Interviewer: The target is a PPC domain-containing protein from Bacteroidota, possibly just one domain of it: MVVVRLKQHTDLLGGLKEAVQKEQIDNAVILSGIGSLTSYHLHVVDNNTFPTENVFFKDSIPVDLTSVNGYVFNGKVHAHINISDENMAIGGHLEPGSSVFTFAIITIGVFNDEINLNRFDDKYWK

The starting minibinder is: MIVTLPVSEEKTLKDIAKEIEKVLPNVKIVFNDDSNEYDYEEIEAITDQIAKALGVEFILKRS

The two are predicted to dock like this:
């Protein structure tokens, strides 16, 4: 298990990618993540049929990071987040531009070499 | 399982992380900075996530 602590001003996605790379994590589950942000950037799907496009949400406002969930597929980070402030809560696929305010702490369960997630992000896998 | 974790003003965040790793050798705690100033809230956030994942309980003991 790897617990990642990111300092103030770290890009949340960039910091996660750097930690995964440095720790040589190939296949893993992101179990939890919490912290605070000064900005957020995330996307959702635009409809429930294929093809889909992304709808992006971003702002430079203080929010709590209330969850980080996802996977690492062959060294590639796939993370969804939830954020909130006093007026709203939203979630979606984590994008660059979500900057850490105080800290972010993310817990990652690392799979052993026998587990291969290389095709889990392949939407055409049959 | 209950893990008593002594915390004090003389210890850095990285010192406390090493104590956790010693008691829970399957846990590695990594940082992206050289500075180890911390808020007590950060230790609680780390231990709460580990507790959820592993089914352990932490007692934080200020000294």

Where do they meet?

Designer: The binder's second strand pairs with the target's backbone from Met1 to Arg5, while its second helix covers target Ile34, Phe103, Ile105 and Thr107. All structures and binding effects here are computed, not measured. Each design is compared with the template, the best one so far.

Interviewer: What does asparagine in place of Leu54 do? That binder helix residue rests on target Met1.

Designer: The ranking is essentially unchanged, so the template stays. Asparagine still meets Met1, suggesting that leucine is not essential there.

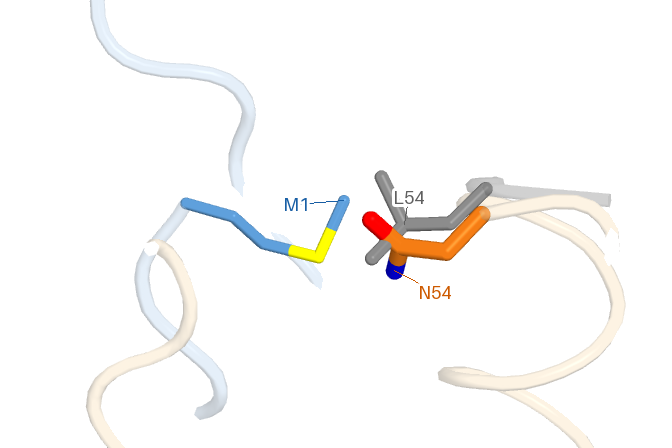
Asparagine in place of Leu54 beside target Met1, with the old side chain gray, the new one orange and the target blue. In every panel, a dashed line is a polar contact in that particular model; the discussion ignores those that don't recur across predictions.

Interviewer: Binder Lys28 pairs with the backbone of target Met1 and Val3 and forms a salt bridge with Glu23. What about glutamate in place of Lys28?

Designer: It ranks far lower, with no reliable binding arrangement predicted. Facing Glu23 with another negative charge probably turns attraction into repulsion.

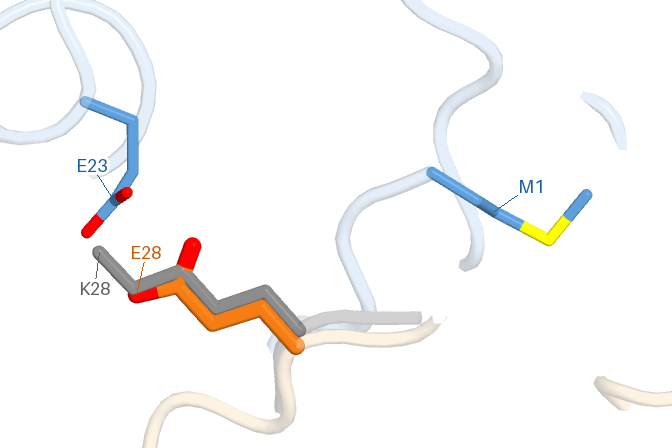
Glutamate in place of Lys28, with target Met1 and Glu23.

Interviewer: And histidine in place of Asn32? This binder loop residue touches target Leu6 and hydrogen-bonds to Thr10 and the backbone of Arg5 and Lys7.

Designer: That design ranks much lower and has no dependable modelled complex. A bulkier ring likely cannot reproduce the small amide's hydrogen bonds.

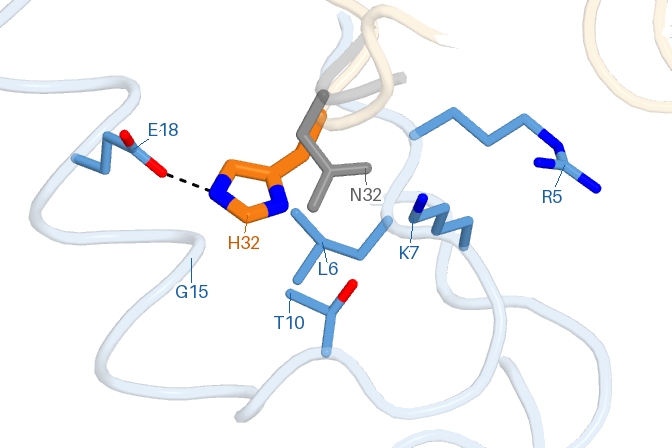
Histidine in place of Asn32, with target Arg5, Leu6, Lys7 and Thr10.

Interviewer: Take arginine in place of Lys28, the partner of target Glu23, with tyrosine in place of Phe31, which lies against target Arg5.

Designer: The pair ranks lower. Arginine keeps the salt bridge but loses the packing against Glu23, tyrosine only grazes Arg5, and binder Ile29 leaves target Val3. The strand seems less snug, though either mutation could be responsible.

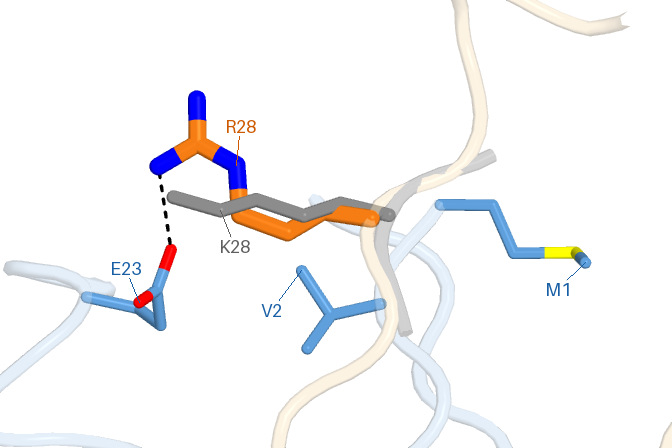
Arginine in place of Lys28, with target Met1, Val2 and Glu23.

Interviewer: Binder Glu42 forms a salt bridge with target Arg5 and touches Phe103. What about arginine in place of Glu42, plus glutamate in place of Leu54, by target Met1?

Designer: Together they rank far lower, and the prediction settles on no convincing complex. Repulsion between the arginines is plausible, but the new charge beside Met1 may also contribute.

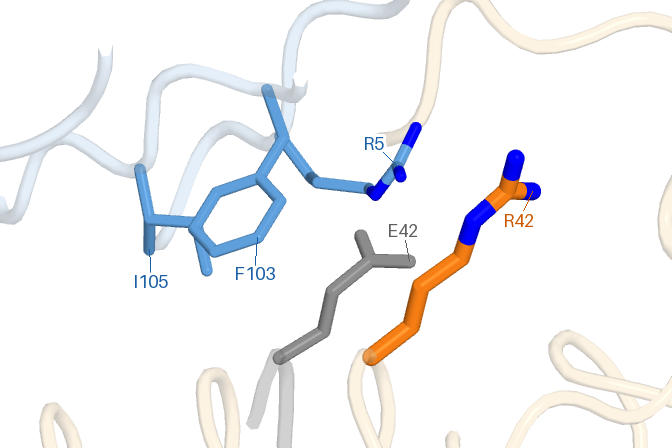
Arginine in place of Glu42, with target Arg5, Phe103 and Ile105.

Interviewer: Suppose the helix has glutamate in place of Ala53, which hardly reaches target Met1 and Leu31.

Designer: This ranks higher and becomes the template. Glutamate packs against both residues, so its extra reach probably matters. Binder Ala45 also gains contact with target Phe103, while binder Gln49 meets target Ile34 and loses its hydrogen bonds to Thr107.

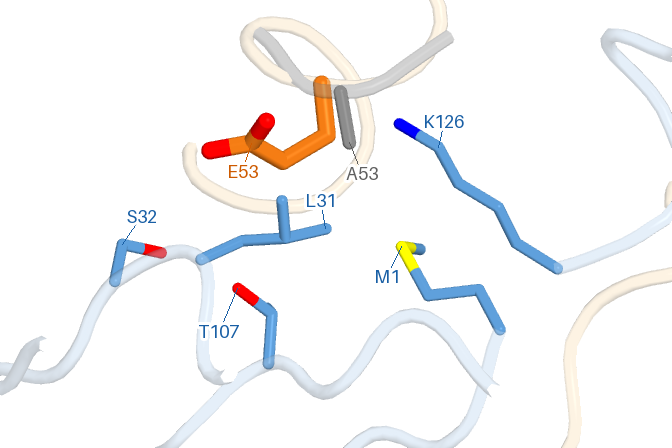
Glutamate in place of Ala53, with target Met1, Leu31, Ser32 and Thr107.

Interviewer: How about serine in place of Asn26, whose backbone bonds to target Met1, with leucine in place of Phe31, against target Arg5?

Designer: The result ranks much lower. Serine keeps the backbone bond, but leucine scarcely meets Arg5, and binder Lys28 loses its salt bridge to target Glu23. Losing the aromatic ring may unsettle the strand, though serine cannot be cleared.

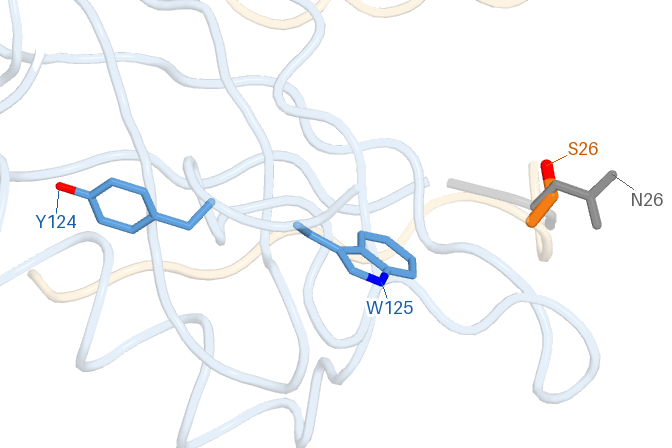
Serine in place of Asn26, with target Tyr124 and Trp125.

Interviewer: Consider glutamate in place of Phe31, again at target Arg5, and valine in place of Ile50, which contacts target Met1 and Val3.

Designer: They rank far lower. Glutamate touches Arg5 without forming a salt bridge, and the shorter valine no longer reaches Val3. Both changes remove hydrophobic bulk, so either might explain it.

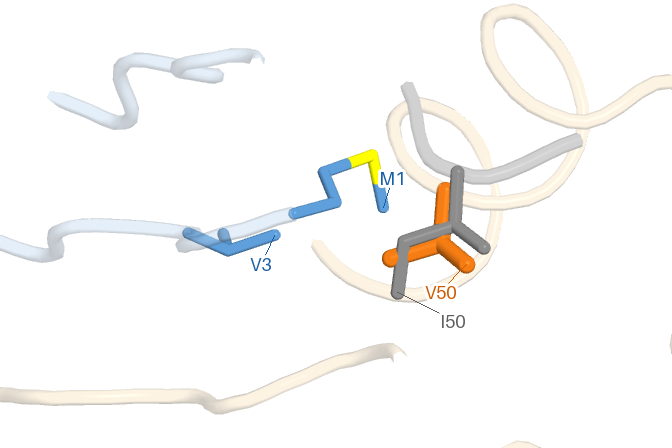
Valine in place of Ile50, with target Met1 and Val3.

Interviewer: Binder Gln49 hydrogen-bonds to target Ser32 and lies over Ile34 and Ile105. What happens with glutamate in place of Gln49?

Designer: It ranks far lower. The binder shifts, glutamate ends up against target Phe103, and binder Asp33 loses its salt bridge to target Arg5. Burying a charge on those isoleucines is probably costly.

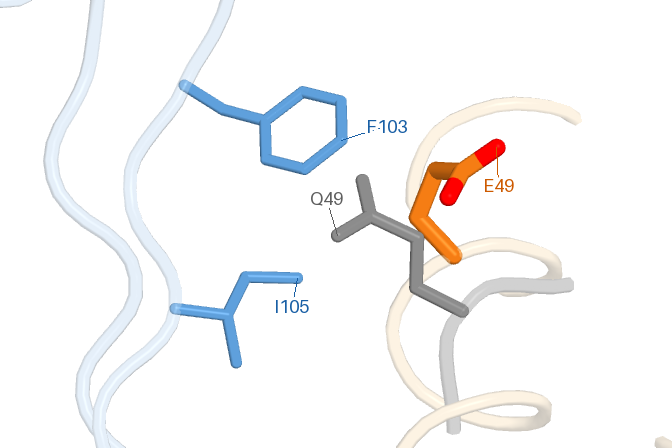
Glutamate in place of Gln49, with target Phe103 and Ile105 and the old binder overlaid on the new pose.

Interviewer: What of leucine in place of Val30, and threonine in place of Glu41? The valine pairs with the target strand and touches Val2, Val4 and Glu23; the glutamate touches target Phe103.

Designer: This combination ranks lower. Leucine preserves the valine's contacts, while threonine only brushes Phe103. That lost packing may matter, as may leucine's weaker preference for strands.

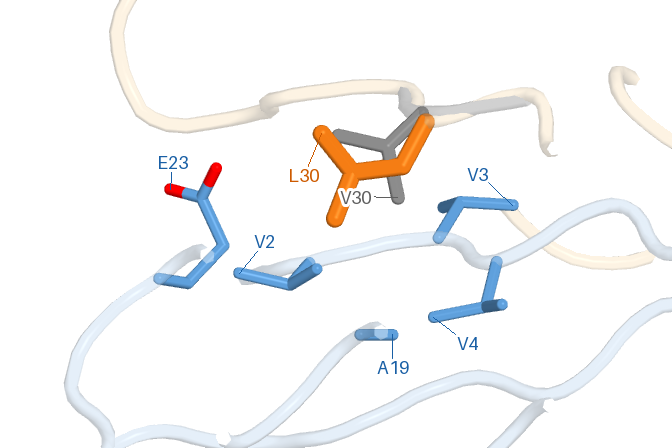
Leucine in place of Val30, with target Val2, Val4 and Glu23.

Interviewer: And glutamate in place of Asp33, which forms a salt bridge with target Arg5 and touches Lys7?

Designer: The design ranks lower. Both contacts survive, although binder Glu41 leaves target Phe103. The contacts offer no clear explanation.

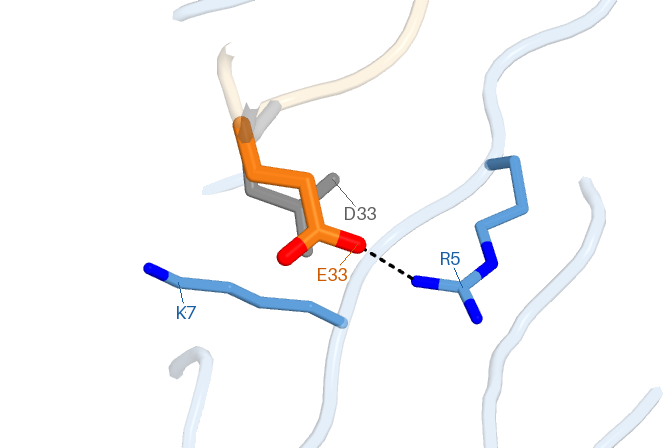
Glutamate in place of Asp33, with target Arg5 and Lys7.

Interviewer: What about leucine in place of Gln49, the residue bonded to target Ser32 and lying over Ile34 and Ile105?

Designer: It ranks higher, and this template now carries Leu49 alongside Glu53. Leucine gives up the hydrogen bond but packs against target Ile34, Ile105 and Thr107. The patch appears to prefer a hydrophobic side chain to an amide, and either to a charge.

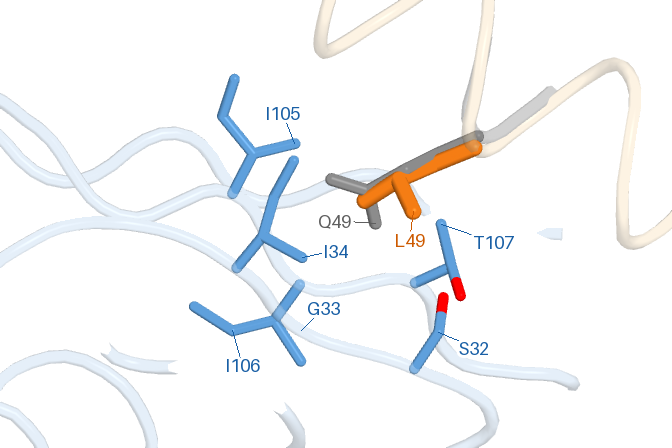
Leucine in place of Gln49, with target Ser32, Ile34, Ile105 and Thr107.

Interviewer: Binder Asp48 has no lasting contact with the target. How does glycine in place of Asp48 fare?

Designer: It ranks much lower. Glycine makes no steady contact either, yet binder Asp33 loses target Arg5 and binder Glu41 loses target Phe103. Glycine's flexibility likely destabilizes the helix that positions the contacting residues.

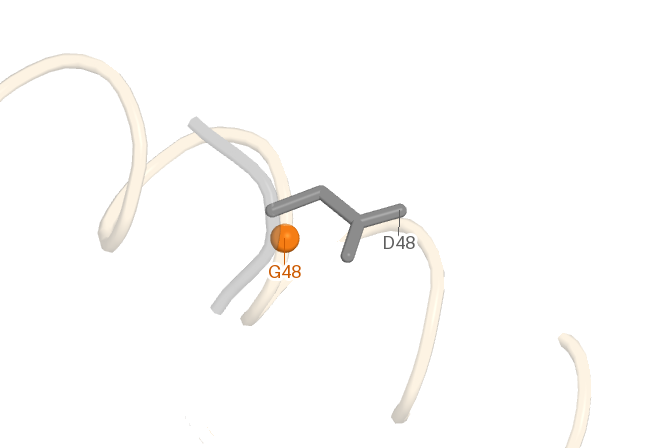
Glycine in place of Asp48, with the old binder overlaid on the new pose and no target residue near enough to draw.

Interviewer: Take serine in place of Glu42, which meets target Arg5 and Phe103, with tyrosine in place of Glu53, against target Leu31.

Designer: That pair ranks far lower. Tyrosine contacts target Met1, Leu31, Ser32 and Thr107, and serine hydrogen-bonds to Arg5. However, serine misses Phe103, as does binder Ala45. Looser packing there could outweigh the gains, but neither mutation is isolated.

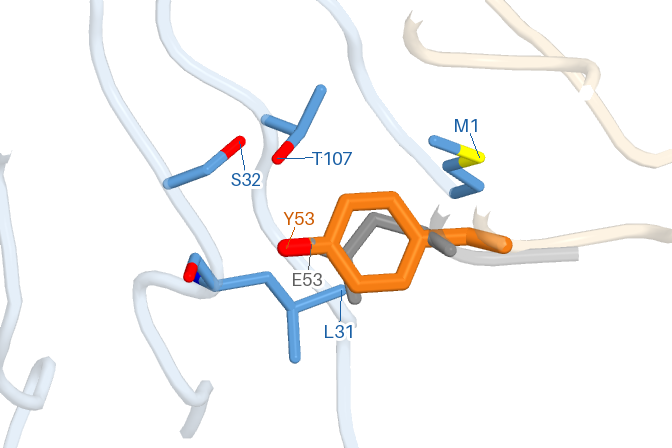
Tyrosine in place of Glu53, with target Met1, Leu31, Ser32 and Thr107.

Interviewer: What about isoleucine in place of Phe31, at target Arg5, and alanine in place of Ile50, at target Met1 and Val3?

Designer: The design ranks far lower, and its placement on the target is uncertain. Both side chains shrink, perhaps leaving gaps at the interface or within the binder.

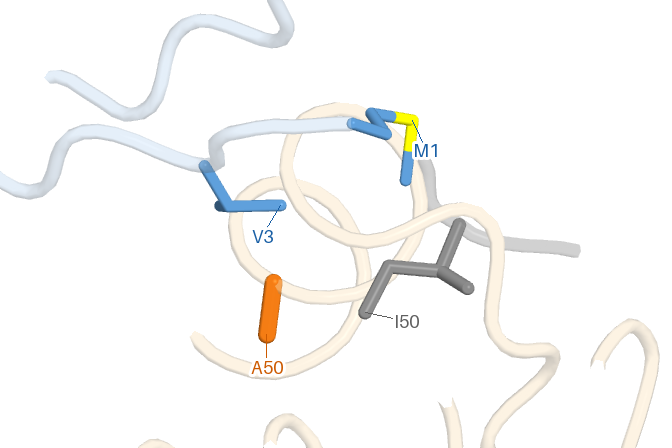
Alanine in place of Ile50, overlaid on the template's pose, with target Met1 and Val3.

Interviewer: And lysine in place of Ile29, the binder strand residue touching target Val3?

Designer: This ranks much lower, without a trustworthy predicted complex. A charged side chain probably suits that hydrophobic spot poorly.

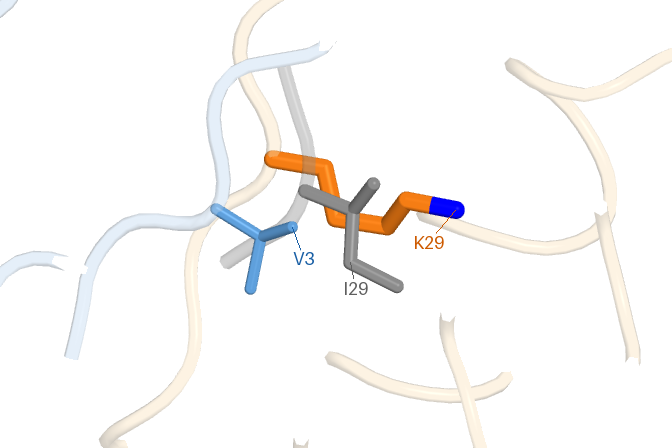
Lysine in place of Ile29, with target Val3.

Interviewer: How does glutamine in place of Glu42 affect the salt bridge to target Arg5 and the contact with Phe103?

Designer: It ranks about level, so the template keeps glutamate. Glutamine hydrogen-bonds to Arg5 and still touches Phe103, and binder Glu53 gains a hydrogen bond to target Ser32. The negative charge seems dispensable here.

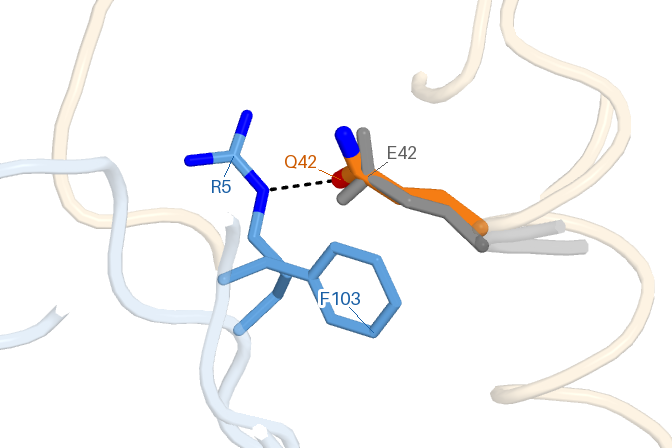
Glutamine in place of Glu42, with target Arg5 and Phe103.

Interviewer: Suppose glutamine in place of Glu42, at target Arg5 and Phe103, comes with alanine in place of Ser35, a binder loop residue without a steady target contact.

Designer: Together they rank higher and become the template. Glutamine behaves as before, alanine just grazes Arg5, and binder Glu37 gains a salt bridge to that arginine. Since glutamine alone makes little difference, alanine probably helps by repositioning the loop, though it may need the glutamine to do so.

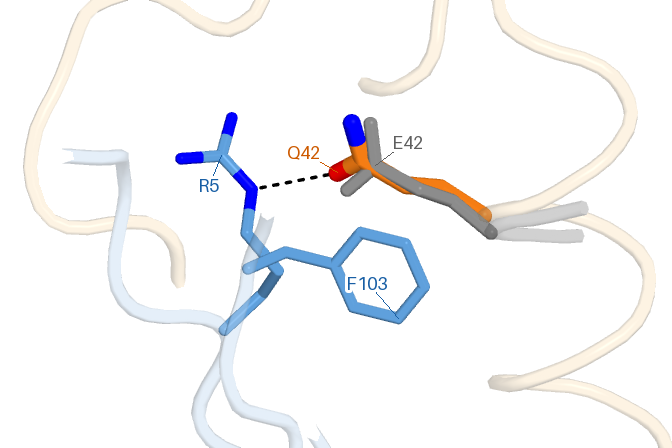
Glutamine in place of Glu42, with target Arg5 and Phe103, in the design that also has Ala35.

Interviewer: Which design is best overall?

Designer: That last one, carrying Ala35, Gln42, Leu49 and Glu53. It ranks far higher than the start, and its interface is predicted with confidence. Its sequence is: MIVTLPVSEEKTLKDIAKEIEKVLPNVKIVFNDDANEYDYEQIEAITDLIAKELGVEFILKRS

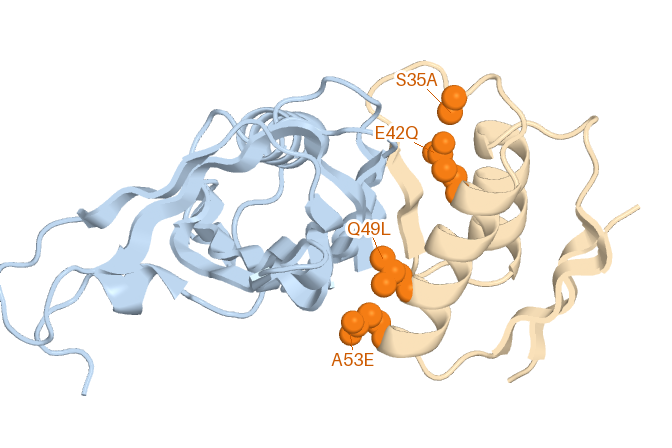
The final complex, with the target pale blue, the binder pale orange and the side chains that differ from the start as orange spheres.

Interviewer: So what does this target want from a binder?

Designer: The predictions favor a strand paired with target Met1 to Arg5. On the binder, they favor Lys28 facing target Glu23, hydrophobic Ile29 against target Val3, and Asn32 bonding to the target's loop. Phe31 and Ile50 look worth keeping, though they only change alongside other mutations. Around target Arg5, the favored partners are acidic Asp33 and Glu37, with Ala35 nearby and a long polar residue at binder position 42 that also reaches target Phe103.

Along the helix, the predictions favor hydrophobic Leu49 over the target's isoleucines and the reach of Glu53 toward target Met1 and Leu31. They disfavor like charges facing each other, charges on hydrophobic patches, histidine at binder position 32, and glycine within the helix, even away from the target.